# Side-chain swaps in a nanobody against a (2Fe-2S) ferredoxin domain-containing protein

The starting design is a 114-residue nanobody (VHH) modelled against a (2Fe-2S) ferredoxin domain-containing protein from a Bacillota bacterium.

Target sequence: MMMTVAQLNSIRDRVRKELLIREPHNRLVVGVGTVGIAAGAREIMAAAMEVVNTLGLDMVVVGEDLSVPAEQMPVVRFIGADGEEITFTSVTASKIREIVKDLADKVGTAENA

Starting nanobody: QVQLVESGGGLVQAGGSLRLSCAASGSINTNYRMGWYRQAPGKQRELVAAIYFGDGLSYADSVKGRFTLSRDNAKNTVYLQMNSLKPEDTAVYYCNVGWSSGYWGQGTQVTVSS

Co-folded model of the target and the binder:
């Protein structure tokens, strides 16, 4: 059976989504709608991913359009595998690094999954 | 060394209010997560409320709208304001700093009578 690169990528993406659905994962959701991006959401995501990768945390950083007042942006919402939900407002790159470090013991390392 | 001192527990009638305090001493960085847990007889300890770095708040569903957690950084103290108390809120309440190897207070009894 011959498969294209596009077919292989599609299978990989589907398998990843199915694993995420079957096994609850910790998520850090950065508000990336028009207001969020203007408020610095890309920099927030980059800073969060840097700490997650450096510490090997069992947490994914994703962007979603979060409907919150503009004065609260940048907004970040943690959704734990256990269902805990925490919202942080007026987030900076410096602040998100500390937030992710504060979450480290709760989420653990990816090797523990 | 770190010490956590809880206070404010007691006996109260249903519908009443209590304010719990947890004062941290020692070399702990109280800007990071601090939380309240409770354990009723015959039940597992459960998270009630927590405050994280950046003042993110988390509440158990059973207490949302009734309990309010706040932090006074100048006093290294967190407060749990408990309103509209119900008999099912009866438990020993514990203050916690740090997660898996964290520090715990001795607990304070809250008893809500019918």
């Amino acid at each position: 059976m011959m498969m294209t690169v596009a077919q292989l990528n599609s299978i990989r993406d589907r398998v990843r989504k199915e694993l995420l659905i079957r096994e609850p994962h910790n998520r850090l959701v950065v508000g990336v709608g028009t207001v969020g991006i203007a408020a610095g959401a890309r920099e927030i995501m980059a800073a969060a991913m840097e700490v997650v990768n450096t510490l090997g945390l069992d947490m994914v950083v994703v962007g979603e359009d979060l409907s919150v007042p503009a004065e609260q942006m940048p907004v970040v919402r943690f959704i734990g595998a256990d269902g805990e939900e925490i919202t942080f407002t007026s987030v900076t790159a410096s602040k998100i690094r500390e937030i992710v470090k504060d979450l480290a013991d709760k989420v653990g390392t990816a090797e523990n999954a | 060394q770190v010490q956590l001192v809880e206070s404010g527990g007691g006996l109260v009638q249903a519908g009443g209010s209590l304010r719990l305090s947890c004062a941290a001493s020692g070399s702990i960085n109280t800007n990071y997560r601090m939380g309240w847990y409770r354990q009723a007889p015959g039940k597992q300890r459960e998270l009630v409320a927590a405050i994280y770095f950046g003042d993110g708040l988390s509440y158990a569903d059973s207490v949302k709208g009734r309990f309010t957690l706040s932090r006074d950084n100048a006093k290294n103290t967190v407060y749990l304001q408990m309103n509209s108390l119900k008999p099912e809120d009866t438990a020993v309440y514990y203050c916690n700093v740090g997660w898996s190897s964290g520090y715990w207070g001795q607990g304070t009894q809250v008893t809500v009578s019918s």

Residues are numbered sequentially along each chain, not by an antibody scheme. All structures and binding outcomes here are computed, and none has been measured.

The nanobody sits across a target helix (K95 to K106) and strand (E84 to F88). In CDR1, Y32 hydrogen-bonds to target E98, and R33 makes a backbone hydrogen bond with D102. In CDR2, Y52 and S58 hydrogen-bond to target E84, while F53 lies against the helix. W99 in CDR3 rests on target D105 and K106.

Each mutant carries one nanobody swap and is compared with the reference, the best design so far.

## 1. N31→K

Nanobody N31, in CDR1, has no steady contact with the target. For the N31→K mutant, predicted binding affinity declines. The lysine only grazes target D102, so its charge seems to find no useful partner.

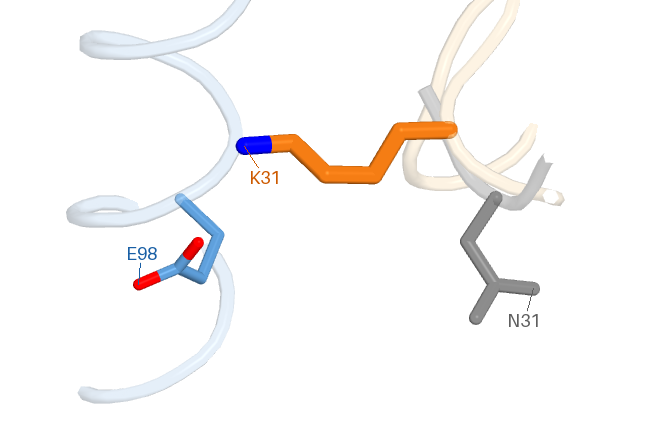
N31→K near target E98, with the old side chain gray, the new one orange and target residues blue. Only one of the repeated predictions is pictured each time, with dashes for its possible hydrogen bonds; a bond that most other predictions lack is treated as absent in the text.

## 2. F53→R

F53, in CDR2, packs against target K95, E98 and D102 and has a backbone hydrogen bond with D102. Modelled against the target, F53→R shows a loss in affinity. Arginine forms salt bridges with E98 and D102 but gives up the backbone bond and the packing on K95 and E98. Charge pairing apparently cannot replace the ring's fit.

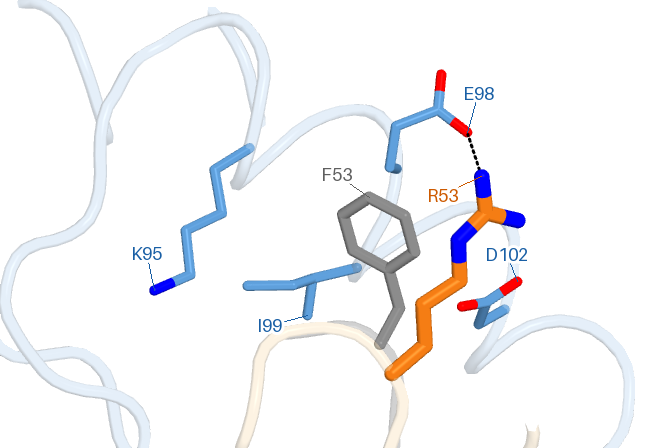
F53→R with target K95, E98, I99 and D102.

## 3. Y32→F

Y32, in CDR1, hydrogen-bonds to target E98 and leans on D102. In the Y32→F mutant, predicted recognition of the target is far poorer than in the reference. No reliable pose emerges. Only the hydroxyl is removed, which suggests that a purely nonpolar ring suits this acidic patch badly.

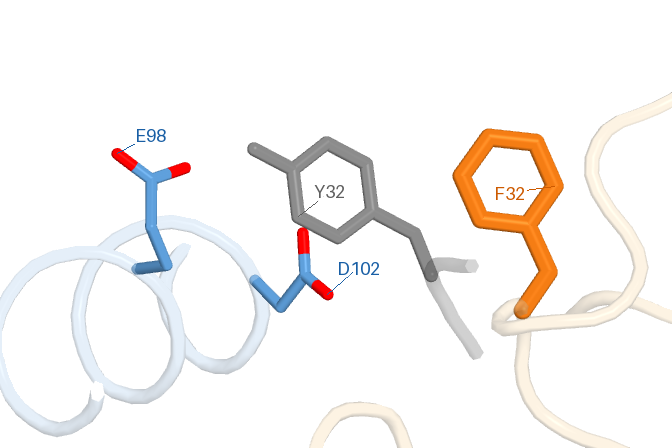
Y32→F with target E98 and D102.

## 4. G54→E

G54, in CDR2, just brushes target F88 and K95. For the G54→E mutant, expected affinity falls steeply relative to the reference. The complex has no trustworthy pose. There may be no room for a side chain, or the loop may need glycine's flexibility.

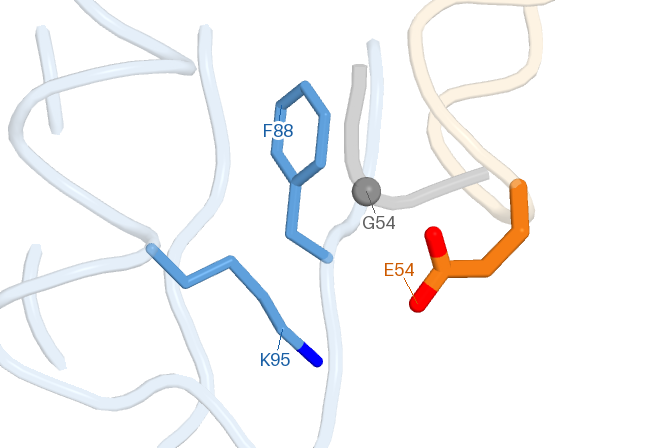
G54→E laid onto the earlier design's pose, with target F88 and K95.

## 5. R33→E

R33, in CDR1, meets target D102 through a backbone hydrogen bond. With R33→E, computed binding affinity declines sharply. The mutant cannot be placed with confidence. Glutamate could in principle keep a backbone bond, so the likelier problem is its negative charge near D102.

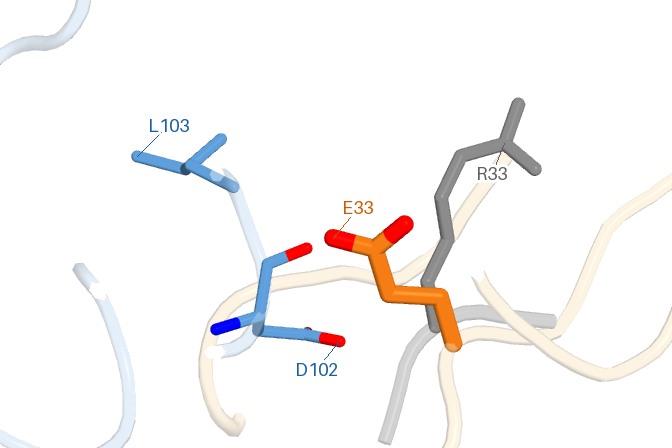
R33→E laid onto the earlier design's pose, with target D102 and L103.

## 6. W99→Y

W99, in CDR3, packs against target D105 and K106. The W99→Y mutant shows a predicted gain in affinity and becomes the reference. Tyrosine keeps both contacts, while nanobody Y52 loses its hydrogen bond to target E84. These contacts do not explain the gain, though a smaller ring with a polar tip may suit the charged surface.

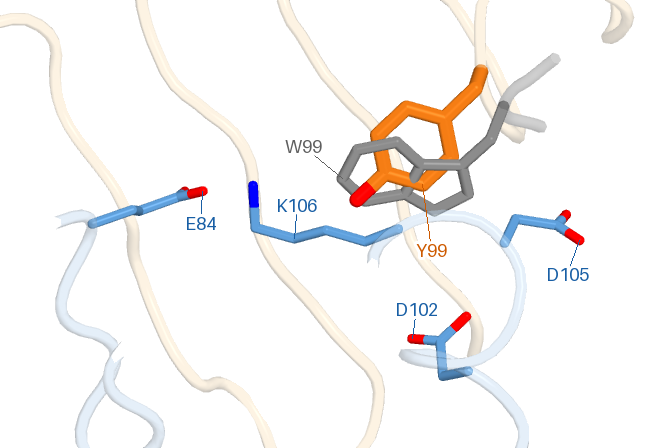
W99→Y with target E84, D102, D105 and K106.

## 7. F53→R

Arginine again replaces the ring lying on target K95, E98 and D102, now with Y99 present. Modelled recognition of the target is far poorer than in the reference. R53 pairs only with D102, and Y32 loses its hold on E98 and D102. Nanobody Y52, L57 and S58 gain hydrogen bonds to target E84, T87 and E85, respectively. The binder seems to shift toward the strand at the helix's expense.

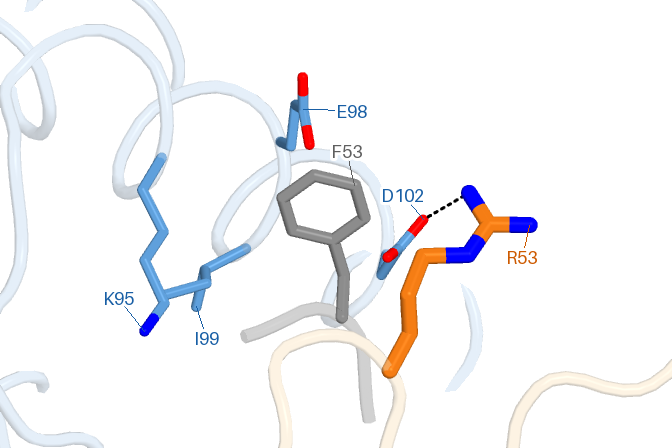
F53→R with target K95, E98, I99 and D102.

## 8. G54→D

G54, lightly touching target F88 and K95, now takes a shorter acid. For the G54→D mutant, predicted affinity falls far below the reference. Again no dependable pose appears. Since both replacements are acidic, the cause could be charge, crowding or backbone strain.

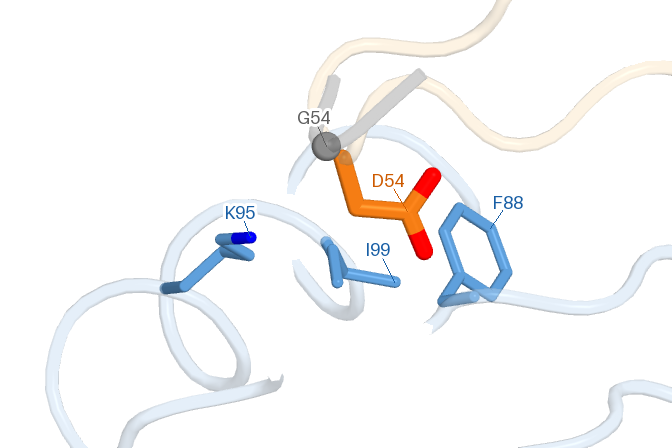
G54→D laid onto the earlier design's pose, with target F88, K95 and I99.

## 9. Y52→H

Y52, in CDR2, packs against target I86, F88 and L103, a hydrophobic patch spanning strand and helix. For the Y52→H mutant, expected binding affinity declines steeply. Histidine reaches only I86. F53 gains contact with target I99, and L57 and S58 bond to the strand, but Y32 lets go of the helix. The smaller, more polar ring probably cannot cover the patch.

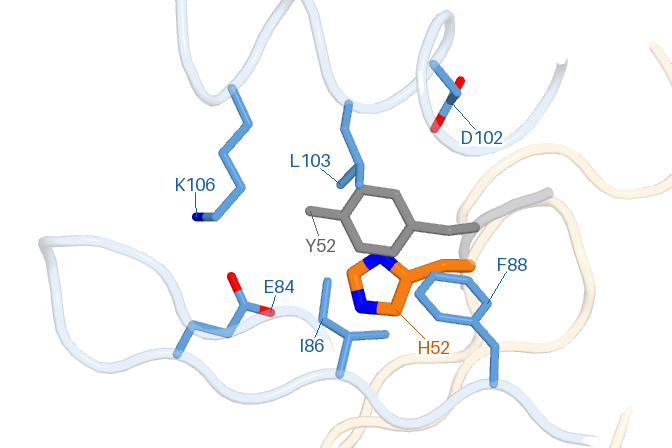
Y52→H with target residues including I86, F88 and L103.

## 10. Y52→D

Aspartate replaces the tyrosine resting on target I86, F88 and L103. Modelled against the target, Y52→D shows a large loss in affinity. No convincing pose results. A short acid is probably a poor match for nonpolar side chains, especially with target E84 nearby.

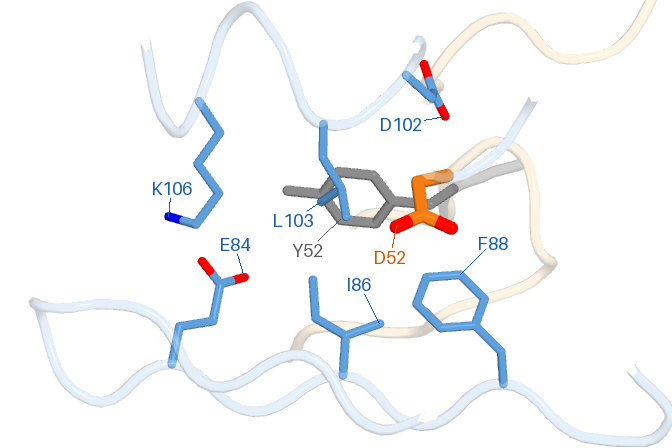
Y52→D laid onto the earlier design's pose, with target residues including E84, I86, F88 and L103.

## 11. Y52→L

Leucine offers a nonpolar, branched alternative to the ring on target I86, F88 and L103. In the Y52→L mutant, computed recognition is far poorer than in the reference. Its placement is uncertain. Hydrophobicity alone appears insufficient without tyrosine's length, flat face or hydroxyl.

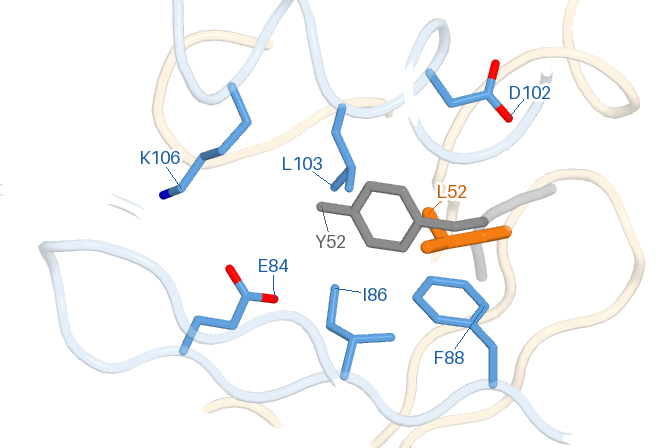
Y52→L with target residues including I86, F88 and L103.

## 12. F53→H

Histidine puts a smaller, polar ring where F53 meets target K95, E98 and D102. Predicted affinity falls sharply relative to the reference. H53 hydrogen-bonds to E98 and packs on E98 and D102, but the K95 contact and backbone bond disappear. Y32 again releases the helix as Y52, L57 and S58 bond to the strand. Phenylalanine's larger nonpolar face may be what seats the loop.

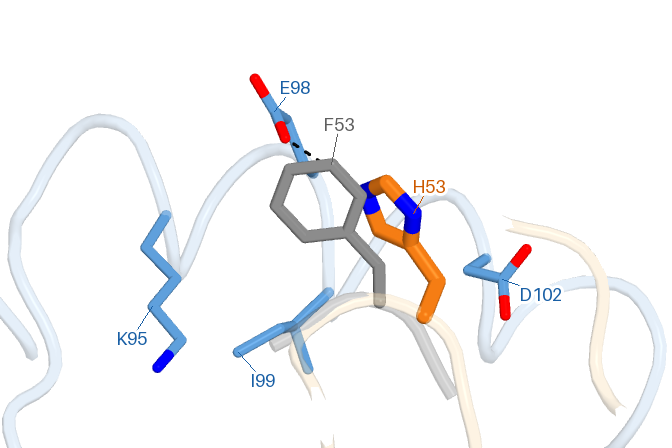
F53→H with target K95, E98, I99 and D102.

## 13. Y32→G

This swap removes the side chain that hydrogen-bonds to target E98 and packs on E98 and D102. For the Y32→G mutant, modelled binding affinity declines. Glycine makes no steady contact, although Y52 regains its bond to target E84 and F53 reaches I99. Both swaps here point to the hydroxyl's value, but the contacts do not show why glycine costs less than phenylalanine did earlier.

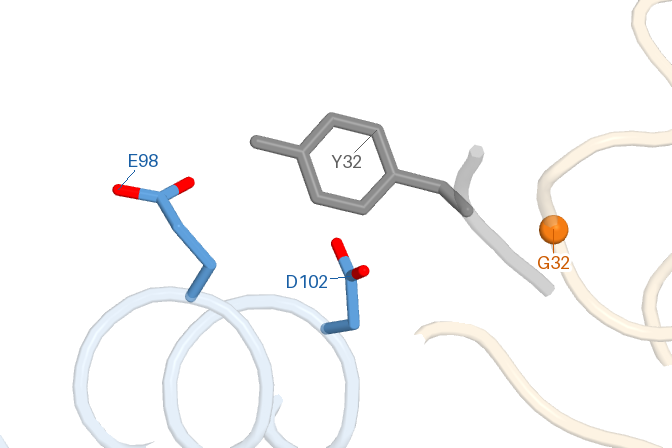
Y32→G with target E98 and D102.

## 14. Y52→T

Threonine, small and hydroxyl-bearing, replaces the ring covering target I86, F88 and L103. The Y52→T mutant shows a large predicted loss in affinity. Like H52, T52 touches only I86, with the same contacts gained by F53, L57 and S58 and lost by Y32. All four replacements are smaller than tyrosine, so reach across the patch is a plausible common requirement.

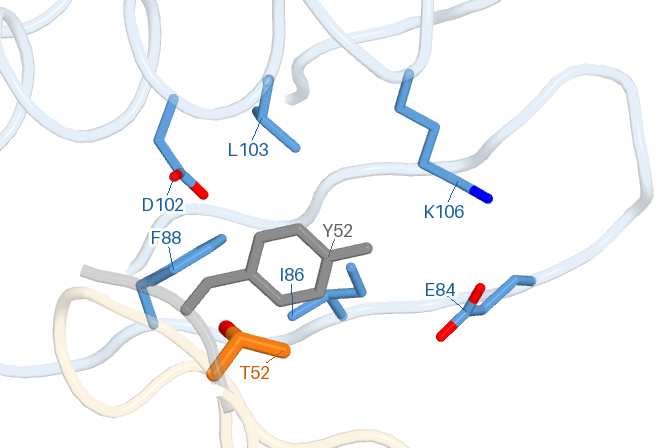
Y52→T with target residues including I86, F88 and L103.

## 15. Y99→F

Y99 lies against target D105 and K106, and this swap removes its hydroxyl. In the Y99→F mutant, expected recognition is poorer than in the reference. Phenylalanine keeps the same contacts, leaving the loss unexplained. Tyrosine's lead over both other aromatics hints that a hydroxyl helps beside these charges, though no specific bond is seen.

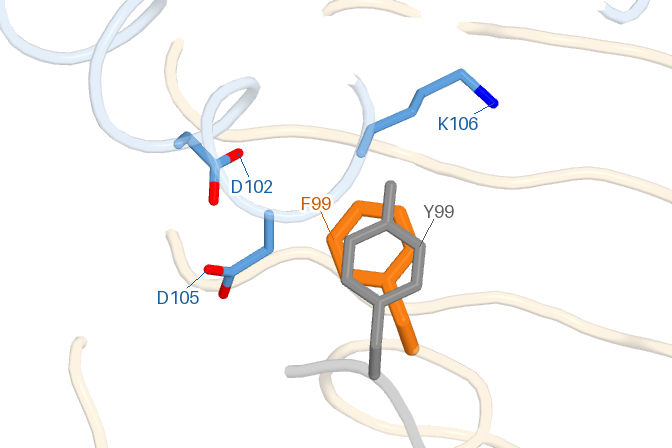
Y99→F with target D102, D105 and K106.

## 16. S100→K

S100, in CDR3, makes no steady target contact. For the S100→K mutant, predicted affinity rises, and it becomes the reference. Lysine makes no steady contact either, so any explanation is tentative. Longer-range attraction to target D105 or a change in the loop's shape could contribute.

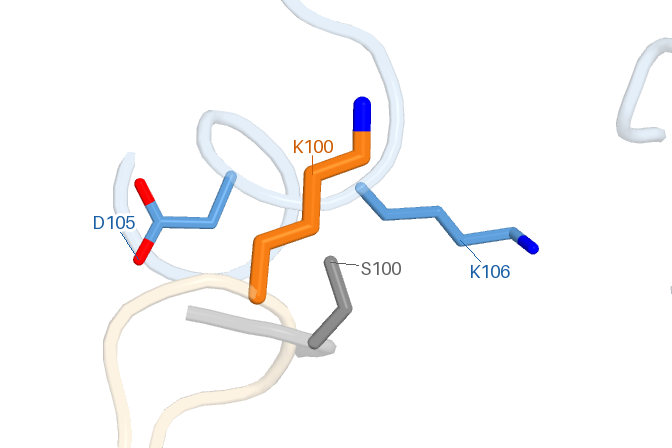
S100→K with the old binder laid onto the new pose, beside target D105 and K106.

## 17. F53→R

With Y99 and K100 in place, arginine replaces the ring on target K95, E98 and D102. Computed binding affinity declines steeply. R53 forms a salt bridge with D102, and L57 and S58 bond to the strand. However, Y32 loses its bond to target E98, R33 its bond to D102, and Y52 its packing on L103. The swap again seems to loosen the grip on the helix.

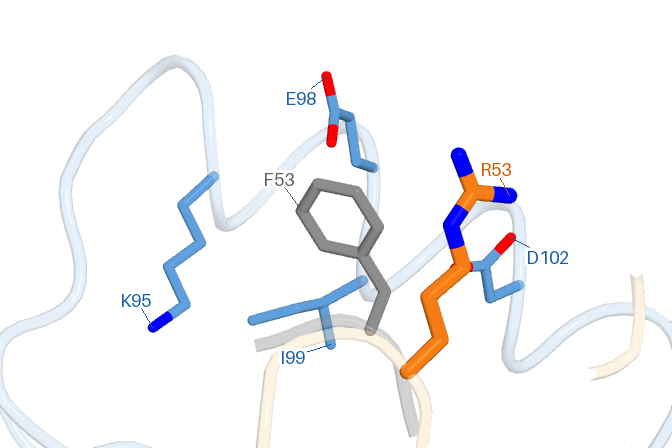
F53→R with target K95, E98, I99 and D102.

## 18. N29→D

N29, in CDR1, has no steady target contact. Modelled against the target, N29→D shows essentially no change in affinity, and the reference stays. Aspartate also makes no steady contact, so its charge is probably too distant to matter.

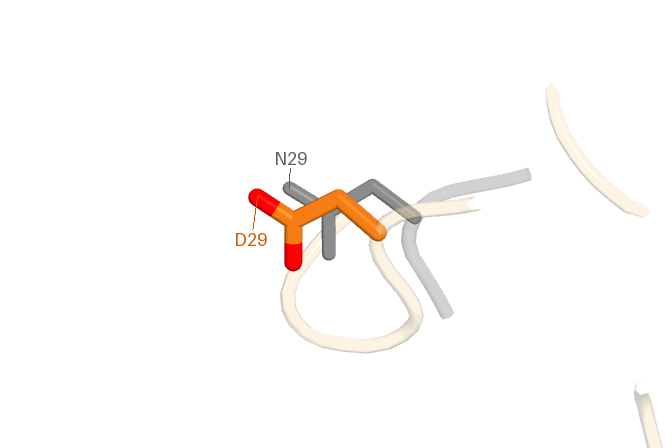
N29→D, with no target residue close enough to be drawn.

## What the target wants from a binder

The best design carries W99→Y and S100→K. It is predicted to bind far better than the starting design, with moderate confidence in the modelled interface.

Final nanobody: QVQLVESGGGLVQAGGSLRLSCAASGSINTNYRMGWYRQAPGKQRELVAAIYFGDGLSYADSVKGRFTLSRDNAKNTVYLQMNSLKPEDTAVYYCNVGYKSGYWGQGTQVTVSS

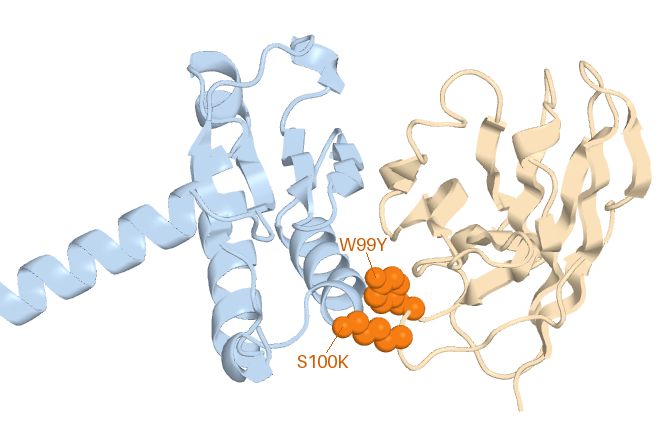
The final complex, with the target pale blue, the binder pale orange and side chains that differ from the start as orange spheres.

The predictions favor a binder that holds helix and strand together, mainly through aromatic side chains. Y52 covers target I86, F88 and L103, and in the final model it joins S58 in hydrogen-bonding to E84. F53 lays a nonpolar ring along target K95, E98 and D102, while Y32 supplies a hydroxyl to E98 and R33 keeps its backbone bond with D102. Beside target D105 and K106, tyrosine is the preferred aromatic tested at nanobody position 99, and lysine is favored over serine at 100.

The predictions disfavor smaller residues at nanobody position 52, arginine or histidine at 53, removal of the hydroxyl at 32 or 99, and acids in place of R33 or G54. Positive charge is no general remedy for this target's acidic residues, since lysine at 31 and arginine at 53 both lower predicted affinity. Extra hydrogen bonds to the strand do not appear to repay lost contact with the helix.